Student: What chemical problem does this site on the Saccharomycetales pyrimidine 5'-nucleotidase pose?

Tutor: It mixes charged side chains, exposed backbone and small nonpolar patches, so a binder must bury surface without stranding polar groups. All structures and effects here come from computation, not measurement.

Student: Here is the target: MTQDTPKADGIVLFVDIDNTLYTKDKGVDTLMGERINNYFQTELGLDSAHATELHQRYYREYGIALDGLLRHHKIDIDEYNRLVDDSLPLDKILKRDEPLRRMLQRLDRTKVSKLWLFTNAYKTHGERVAKLVGVDDLIDGLTYCDYYHLPLHCKPKPEAYEKAMKQAGVTDKSKCWFVDDSALNIRAAKNFGWAESAYLHYPGAPEIPAGTPGVVEISHIEDLPQVWPDIFLPEPVDNTDSTPNGTTNVSTNGNGVANGAINGSTNGIATSN

And the starting 73-residue minibinder, our first reference: MTEEEKLKELAEDIKNLIEGGLFPSIEELVSFAEQENFGQVLYNASPEAVSYIADMYDEKGKDYVIEKIKEEM

Modelled complex:
């Protein structure tokens, strides 16, 4: 992915990575927390109880435990990335996600000039996720939290949204649309002036009141065409050649008999590659 | 920083977040911080001030924190 800055000429759709491009039930955040806790133990020389206490304290005080590490300790950021972010077994957890890919391919690019990832994680993590779920070739760029330059400019800080706009080449906040599973990040985008947001609301997460202007609620990223139909092309009608007469349902018209297997099957399957 | 300085910093930061539209009220702000964490919500406050309000919340609870901050507003 390149981060060049040609001016965007339409909507820029900013999309969070973790728990948004893949779902929370993959447990990536839990594994990340365990790796961070292990880092506190091995690299700061703390026993398990003290590592947990300090990790939780930095999270509470800074919002991102790495910020506390960077401010209070001399750490090797390359080693931190290797032992924490890059150590995650993502290739065993995340798989190519054809439904996600097909949905993103339906974006109407006459209206959405850029699809832009926007993460509080580091660059290599974001690139790896995008590749593993199979959408890296659809993404025009990636804004990440730069661990090498303090202060950290991460969501929900205004500087994060400013950086994302600069990198994507958009100056008009009314062209910025956003998808994130963090209510705080969504509130911050709206307050910053971004026009439309989809809040991916997991059970138990904070509420954003229904009817809040410029915010729609979704339960899965594949809900985007239902809440934002005007920026997606229609689903292709599958009437193909499902033929070998195959499994799709056009047709059928059926005769089904024995078949039993009717599948309503002969219609409605779309294939796009 | 003294406790009075921390409270003044917190009250000013929270006031700015509410007046800037990020949260409609201190009650909603504290509810978000309870569910998330104070450092993410109060991203402009010093770590010492954030630690102070987080500790106060743990020791005295939500209603006490809200009232203490309101007294400084």
């Amino acid at each position: 992915m390149t981060q060049d800055t040609p001016k965007a000429d339409g909507i820029v759709l900013f999309v969070d990575i973790d728990n948004t491009l893949y779902t929370k039930d993959k447990g990536v955040d839990t594994l990340m927390g365990e790796r961070i806790n292990n880092y506190f133990q091995t690299e700061l020389g703390l026993d398990s109880a003290h590592a947990t206490e300090l990790h939780q304290r930095y999270y509470r005080e800074y919002g991102i435990a790495l910020d506390g590490l960077l401010r209070h300790h001399k750490i090797d950021i390359d080693e931190y990335n290797r032992l924490v972010d890059d150590s995650l077994p993502l290739d065993k957890i995340l798989k190519r996600d054809e439904p996600l890919r097909r949905m993103l391919q339906r974006l109407d690019r006459t209206k959405v000039s850029k699809l832009w990832l926007f993460t509080n994680a580091y660059k290599t993590h974001g690139e790896r996720v995008a590749k593993l779920v199979g959408v890296d070739d659809l993404i025009d760029g990636l804004t990440y939290c730069d661990y090498y330059h303090l202060p950290l400019h991460c969501k929900p800080k205004p500087e994060a949204y400013e950086k994302a706009m600069k990198q994507a080449g958009v100056t008009d906040k009314s062209k910025c649309w956003f998808v994130d599973d963090s209510a705080l990040n969504i509130r911050a985008a709206k307050n910053f002036g971004w026009a439309e947001s989809a809040y991916l609301h997991y059970p138990g997460a904070p509420e954003i009141p229904a009817g809040t202007p410029g915010v729609v609620e979704i339960s899965h990223i594949e809900d985007l065409p239902q809440v934002w139909p005007d920026i997606f092309l229609p689903e292709p009608v599958d009437n193909t050649d499902s033929t070998p007469n195959g499994t799709t349902n056009v047709s059928t018209n059926g005769n089904g008999v024995a078949n039993g297997a009717i599948n309503g099957s002969t219609n409605g399957i779309a294939t796009s590659n | 920083m003294t406790e009075e300085e921390k409270l003044k910093e917190l009250a000013e930061d929270i006031k700015n977040l509410i007046e800037g539209g990020l949260f409609p009220s201190i009650e909603e702000l504290v509810s978000f911080a309870e569910q998330e964490n104070f450092g993410q919500v109060l991203y402009n406050a010093s770590p010492e001030a954030v630690s102070y309000i987080a500790d106060m919340y743990d020791e005295k609870g939500k209603d006490y924190v809200i009232e203490k901050i309101k007294e400084e507003m």

Tell me whether the binder mutations Pro24Tyr, Asn37Glu, Gly39Met and Gln40Ser affect binding.

Tutor: They seem to: predicted binding weakens sharply, leaving no reliable pose. In the reference, binder Asn37, Gly39 and Gln40 hydrogen-bond to target Tyr59, Arg60 and Gly63 respectively. Replacing the flexible glycine may distort this loop.

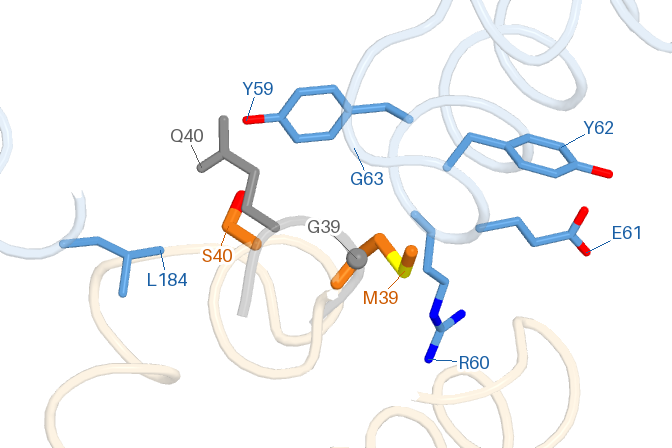
Gly39Met and Gln40Ser near target Tyr59, Arg60 and Gly63, with old side chains gray, new ones orange and target residues blue. Only one of the repeated predictions is pictured each time, with dashes for its possible hydrogen bonds; the description keeps to bonds found in a majority of the models.

Student: Does the mutant with Gly20Ser, Phe32Glu, Glu36Gly and Tyr43Lys outperform the reference?

Tutor: No, it is predicted to underperform badly. Binder Glu32 gains a salt bridge to target Arg187, but Gly36 loses the contact with target Pro206, and Lys43 abandons the tyrosine's packing against target Pro156, Lys157 and Pro158. Lost packing plausibly outweighs the new charge pair.

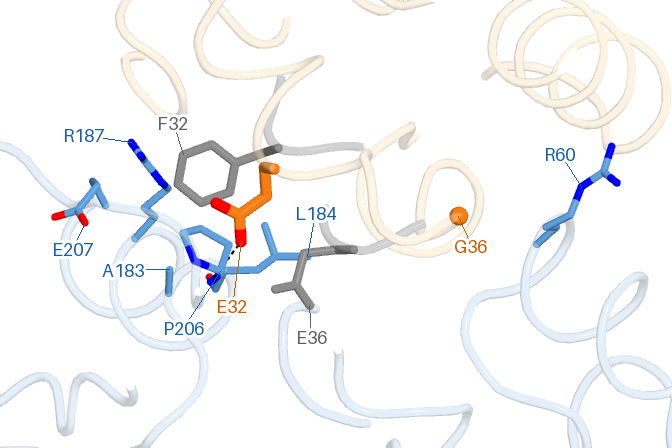
Phe32Glu and Glu36Gly near target Leu184, Arg187 and Pro206.

Student: Should Phe23Tyr with Glu36Gln be considered a gain-of-binding mutant?

Tutor: No, it loses heavily in predicted binding, and its placement is uncertain. Binder Phe23 normally rests on target Leu184 and Arg187, and Glu36 on target Pro206. Those contacts don't explain why such conservative changes cost so much.

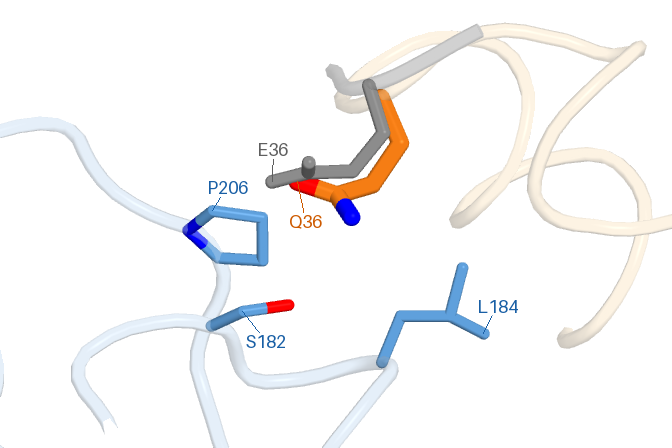
Glu36Gln near target Ser182, Leu184 and Pro206.

Student: Can Leu22Asn, Phe38Glu, Pro47Ile and Ala54Gln be regarded as beneficial?

Tutor: No, the set is predicted to be very detrimental, with no trustworthy pose. Binder Leu22 ordinarily lies against target Arg187, Ala188 and Asn191, and Pro47 against target Tyr62. Losing leucine's nonpolar surface or proline's rigidity could each matter.

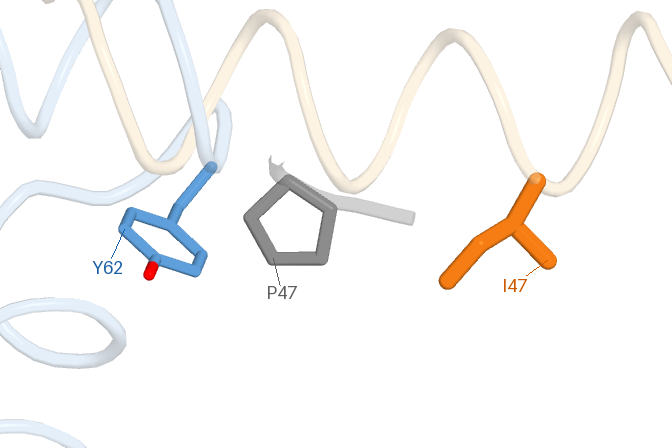
Pro47Ile beside target Tyr62, with the mutant laid onto the reference pose.

Student: If Phe23Glu, Glu36Tyr, Asn37His and Val50Lys were the only differences from the reference, would binding remain the same?

Tutor: No, it is expected to decrease greatly, and the docking becomes uncertain. Charges replace two nonpolar binder residues: Phe23, by target Leu184, and Val50, by target Glu61. Lysine might have paired with that glutamate, but nothing shows that it does.

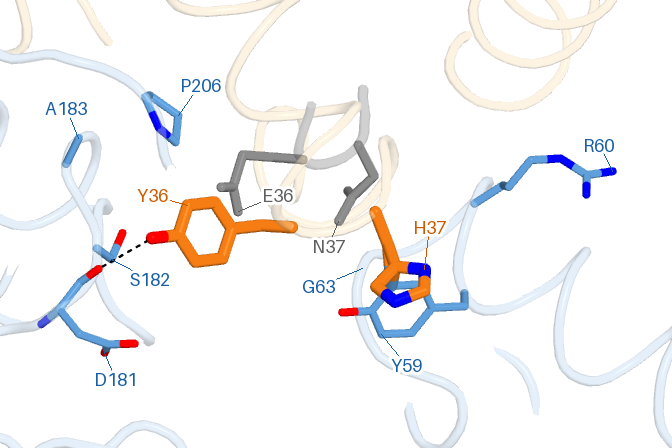
Glu36Tyr and Asn37His near target Tyr59, Ser182 and Pro206.

Student: Tell me whether Leu22Tyr with Phe23Trp affects binding.

Tutor: It seems to: modelled binding weakens drastically, without a dependable pose. The original binder pair fits around target Arg187, so perhaps there is no room for larger rings.

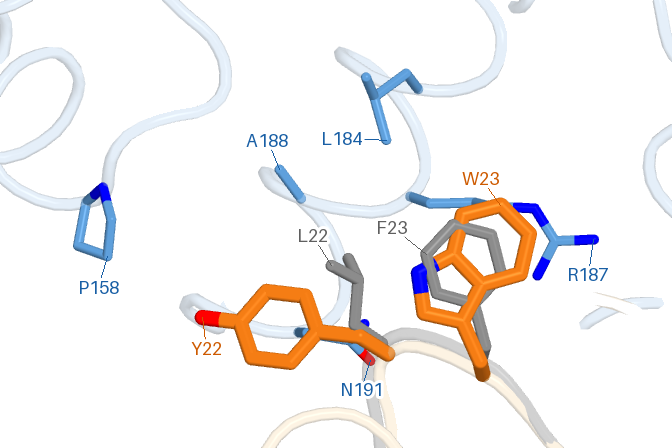
Leu22Tyr and Phe23Trp near target Leu184, Arg187 and Asn191.

Student: Is it correct that Gly20Ser, Phe32His and Gln40Arg together outperform the reference?

Tutor: Correct, in the prediction, and this mutant becomes the reference. Binder Arg40 trades glutamine's hydrogen bond to target Gly63 for bonds to target Ser182, Asn185 and the Lys155 backbone. Binder Ser20 keeps a hydrogen bond to target Asn191, while His32 retains phenylalanine's packing except against target Arg187. Arginine's reach may help, though no mutation is tested alone.

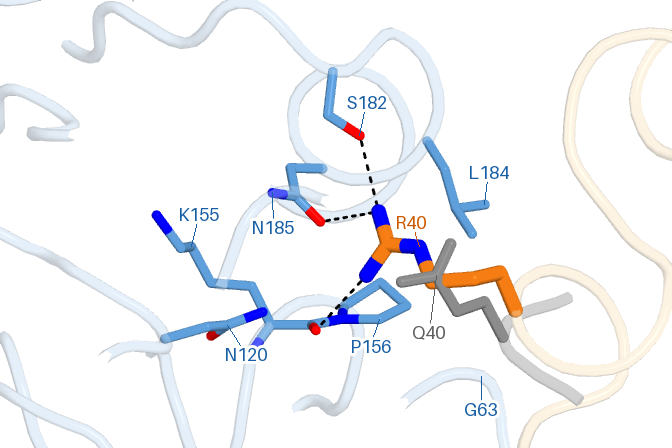
Gln40Arg near target Lys155, Ser182 and Asn185.

Student: Is the combination of Gly21Tyr, Asn37Trp and Ala54Tyr a gain-of-binding mutant?

Tutor: No, the predicted loss is large. Binder Tyr21 finds no lasting partner. Trp37 and Tyr54 both lean on target Arg60, which loses its hydrogen bond to the backbone of binder residue 54 and its salt bridge to binder Asp55. The rings may crowd out these polar contacts.

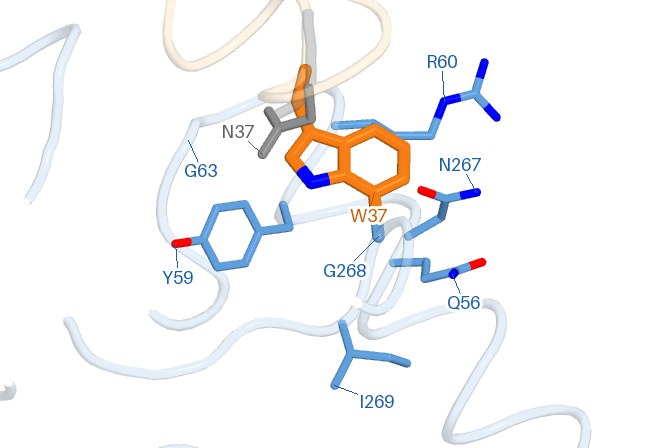
Asn37Trp near target Tyr59 and Arg60.

Student: Can His32Leu with Ala54Ile be regarded as beneficial?

Tutor: Yes, the predictions find it beneficial, and both mutations enter the reference. Binder Ile54 gives up alanine's backbone hydrogen bond to target Arg60 but spreads across target Arg57, Arg60 and Glu61, whose carbon stems probably suit a branched hydrocarbon. Binder Leu32 stays on target Leu184 and Pro206, letting go of Ala183. Target Ser182 now bonds to binder Glu36 instead of Arg40.

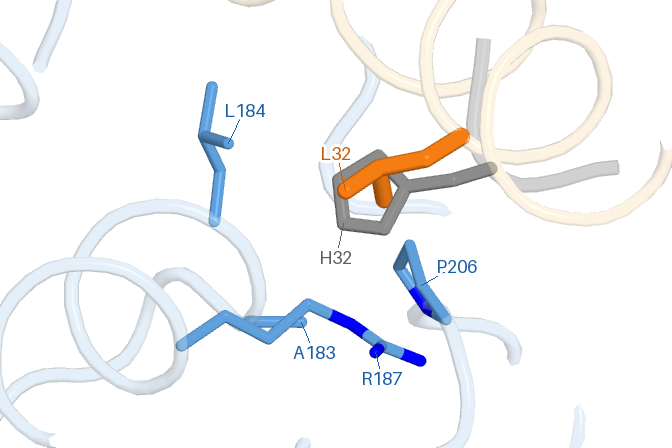
His32Leu near target Ala183, Leu184 and Pro206.

Student: With Ser20Arg, Gly21Arg, Phe38Lys and Arg40Gln, would binding remain the same?

Tutor: No, it is predicted to fall steeply, with no convincing pose. The first three add positive charge near target Arg187 and Arg60, suggesting repulsion. Binder Arg40, bonded to target Asn185, also goes, although the starting design accommodates glutamine there.

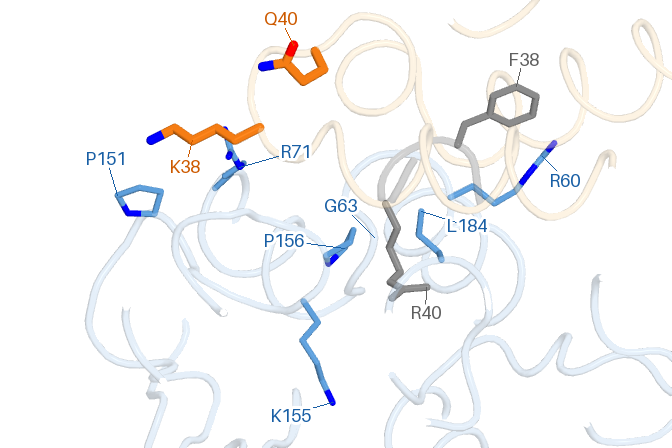
Arg40Gln and Phe38Lys near target Arg60, Gly63 and Leu184, with the mutant laid onto the reference pose.

Student: Tell me whether Leu22Ala, Phe38Tyr and Pro47Glu affect binding.

Tutor: They seem to: computed binding weakens greatly. Binder Glu47 still touches target Tyr62 and gains a salt bridge to target Arg71, but sits near the like-charged target Glu61. Binder Ala22 loses leucine's packing on target Arg187 and Ala188. New polar contacts, including a backbone bond from binder Tyr38 to target Arg60, apparently cannot compensate.

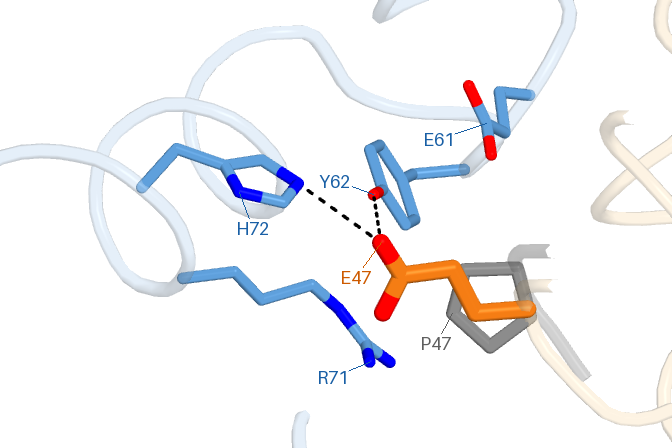
Pro47Glu near target Glu61, Tyr62, Arg71 and His72.

Student: Does Glu36Leu with Asp58Pro outperform the reference?

Tutor: No, it is expected to do far worse, and cannot be placed reliably. The mutations remove the carboxylates through which binder Glu36 bonds to target Ser182 and binder Asp58 pairs with target Arg60. Proline may also disrupt the binder's third helix.

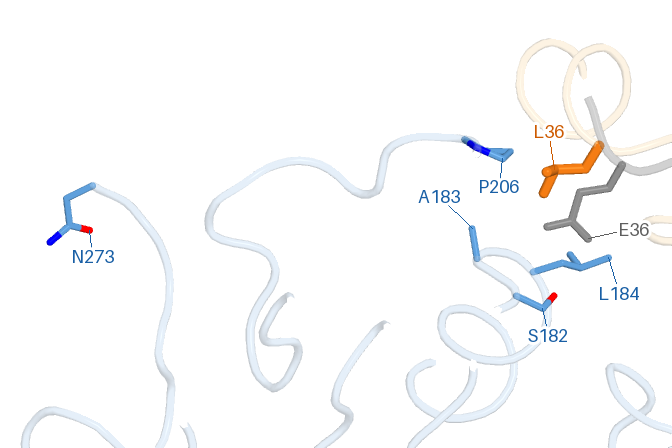
Glu36Leu near target Ser182, Leu184 and Pro206.

Student: Do Phe23His, Leu32Lys, Glu36Tyr and Arg40Glu make a gain-of-binding mutant?

Tutor: No, predicted binding drops severely and the pose is unresolved. Binder Lys32 would put a charge where leucine covers target Leu184 and Pro206, near positive Arg187. The binder also gives up Phe23, which rests on that arginine, and the side chains bonded to target Ser182 and Asn185. Any of these could contribute.

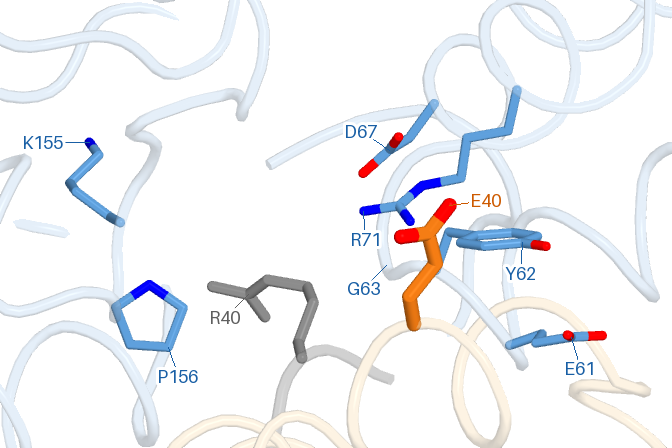
Arg40Glu near target Gly63, Lys155 and Pro156, with the mutant laid onto the reference pose.

Student: Can Glu28Asp, Asn37Ser, Arg40Ala and Lys62Ala be regarded as beneficial?

Tutor: Yes, they are predicted to be beneficial and are kept. Binder Ser37, like asparagine, contacts target Tyr59, but hydrogen-bonds to the backbones of both Tyr59 and Arg60. Binder Asp28 preserves the salt bridge to target Arg187, and binder position 62 has no stable contact either way. Binder Ala40 only grazes the target, so arginine's bond to target Asn185 is evidently dispensable here. Smaller side chains may let the loop settle better.

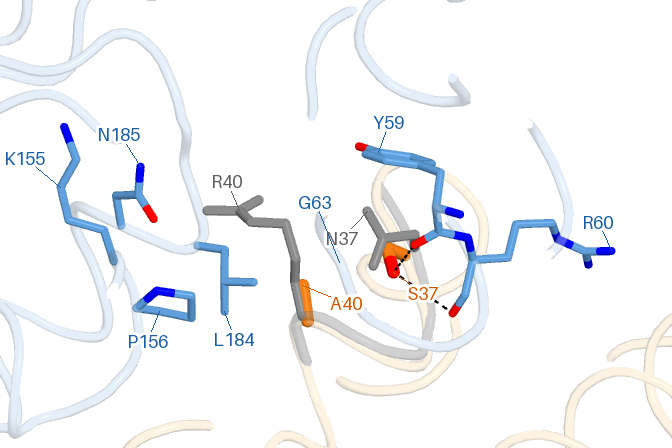
Arg40Ala and Asn37Ser near target Tyr59, Arg60, Gly63 and Asn185.

Student: Which design is best overall?

Tutor: That last mutant, with a confident modelled interface and predicted binding far better than the start's: MTEEEKLKELAEDIKNLIESGLFPSIEDLVSLAEQESFGAVLYNASPEAVSYIIDMYDEKGADYVIEKIKEEM

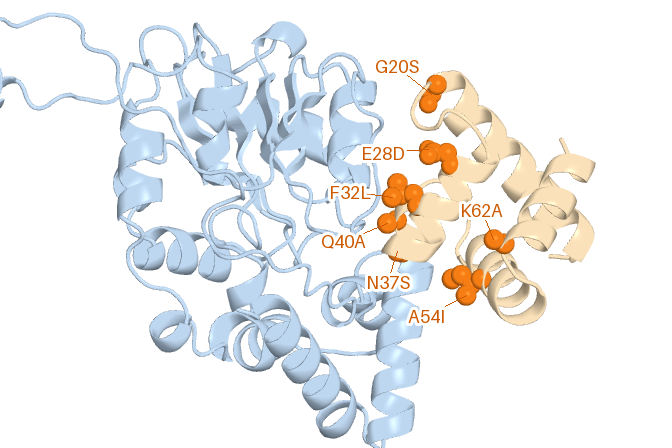
The final complex, with the target pale blue, the binder pale orange and side chains that differ from the start as orange spheres.

Student: So what does this target want from a binder?

Tutor: The predictions favor moderately sized nonpolar side chains for packing: binder Leu22 and Phe23 around target Arg187, Leu32 and Val41 on target Leu184, Pro47 on target Tyr62, and Val50 and Ile54 on target Glu61. Binder Tyr43 covers target Lys157 and Pro158.

They also favor acidic partners for the target's arginines: binder Asp28 for Arg187, Asp55 for Arg57 and Asp58 for Arg60. Binder Glu36 hydrogen-bonds to target Ser182 and binder Ser20 to target Asn191, while small binder residues, Ser37 and Gly39, meet the target backbone at Tyr59 and Arg60. Binder position 40 needs no long side chain.

They disfavor larger rings at binder positions 22, 23, 37 and 54, charges replacing packing residues, and added positive charge near the target's arginines. Since mutations always come in groups, these preferences remain inferences.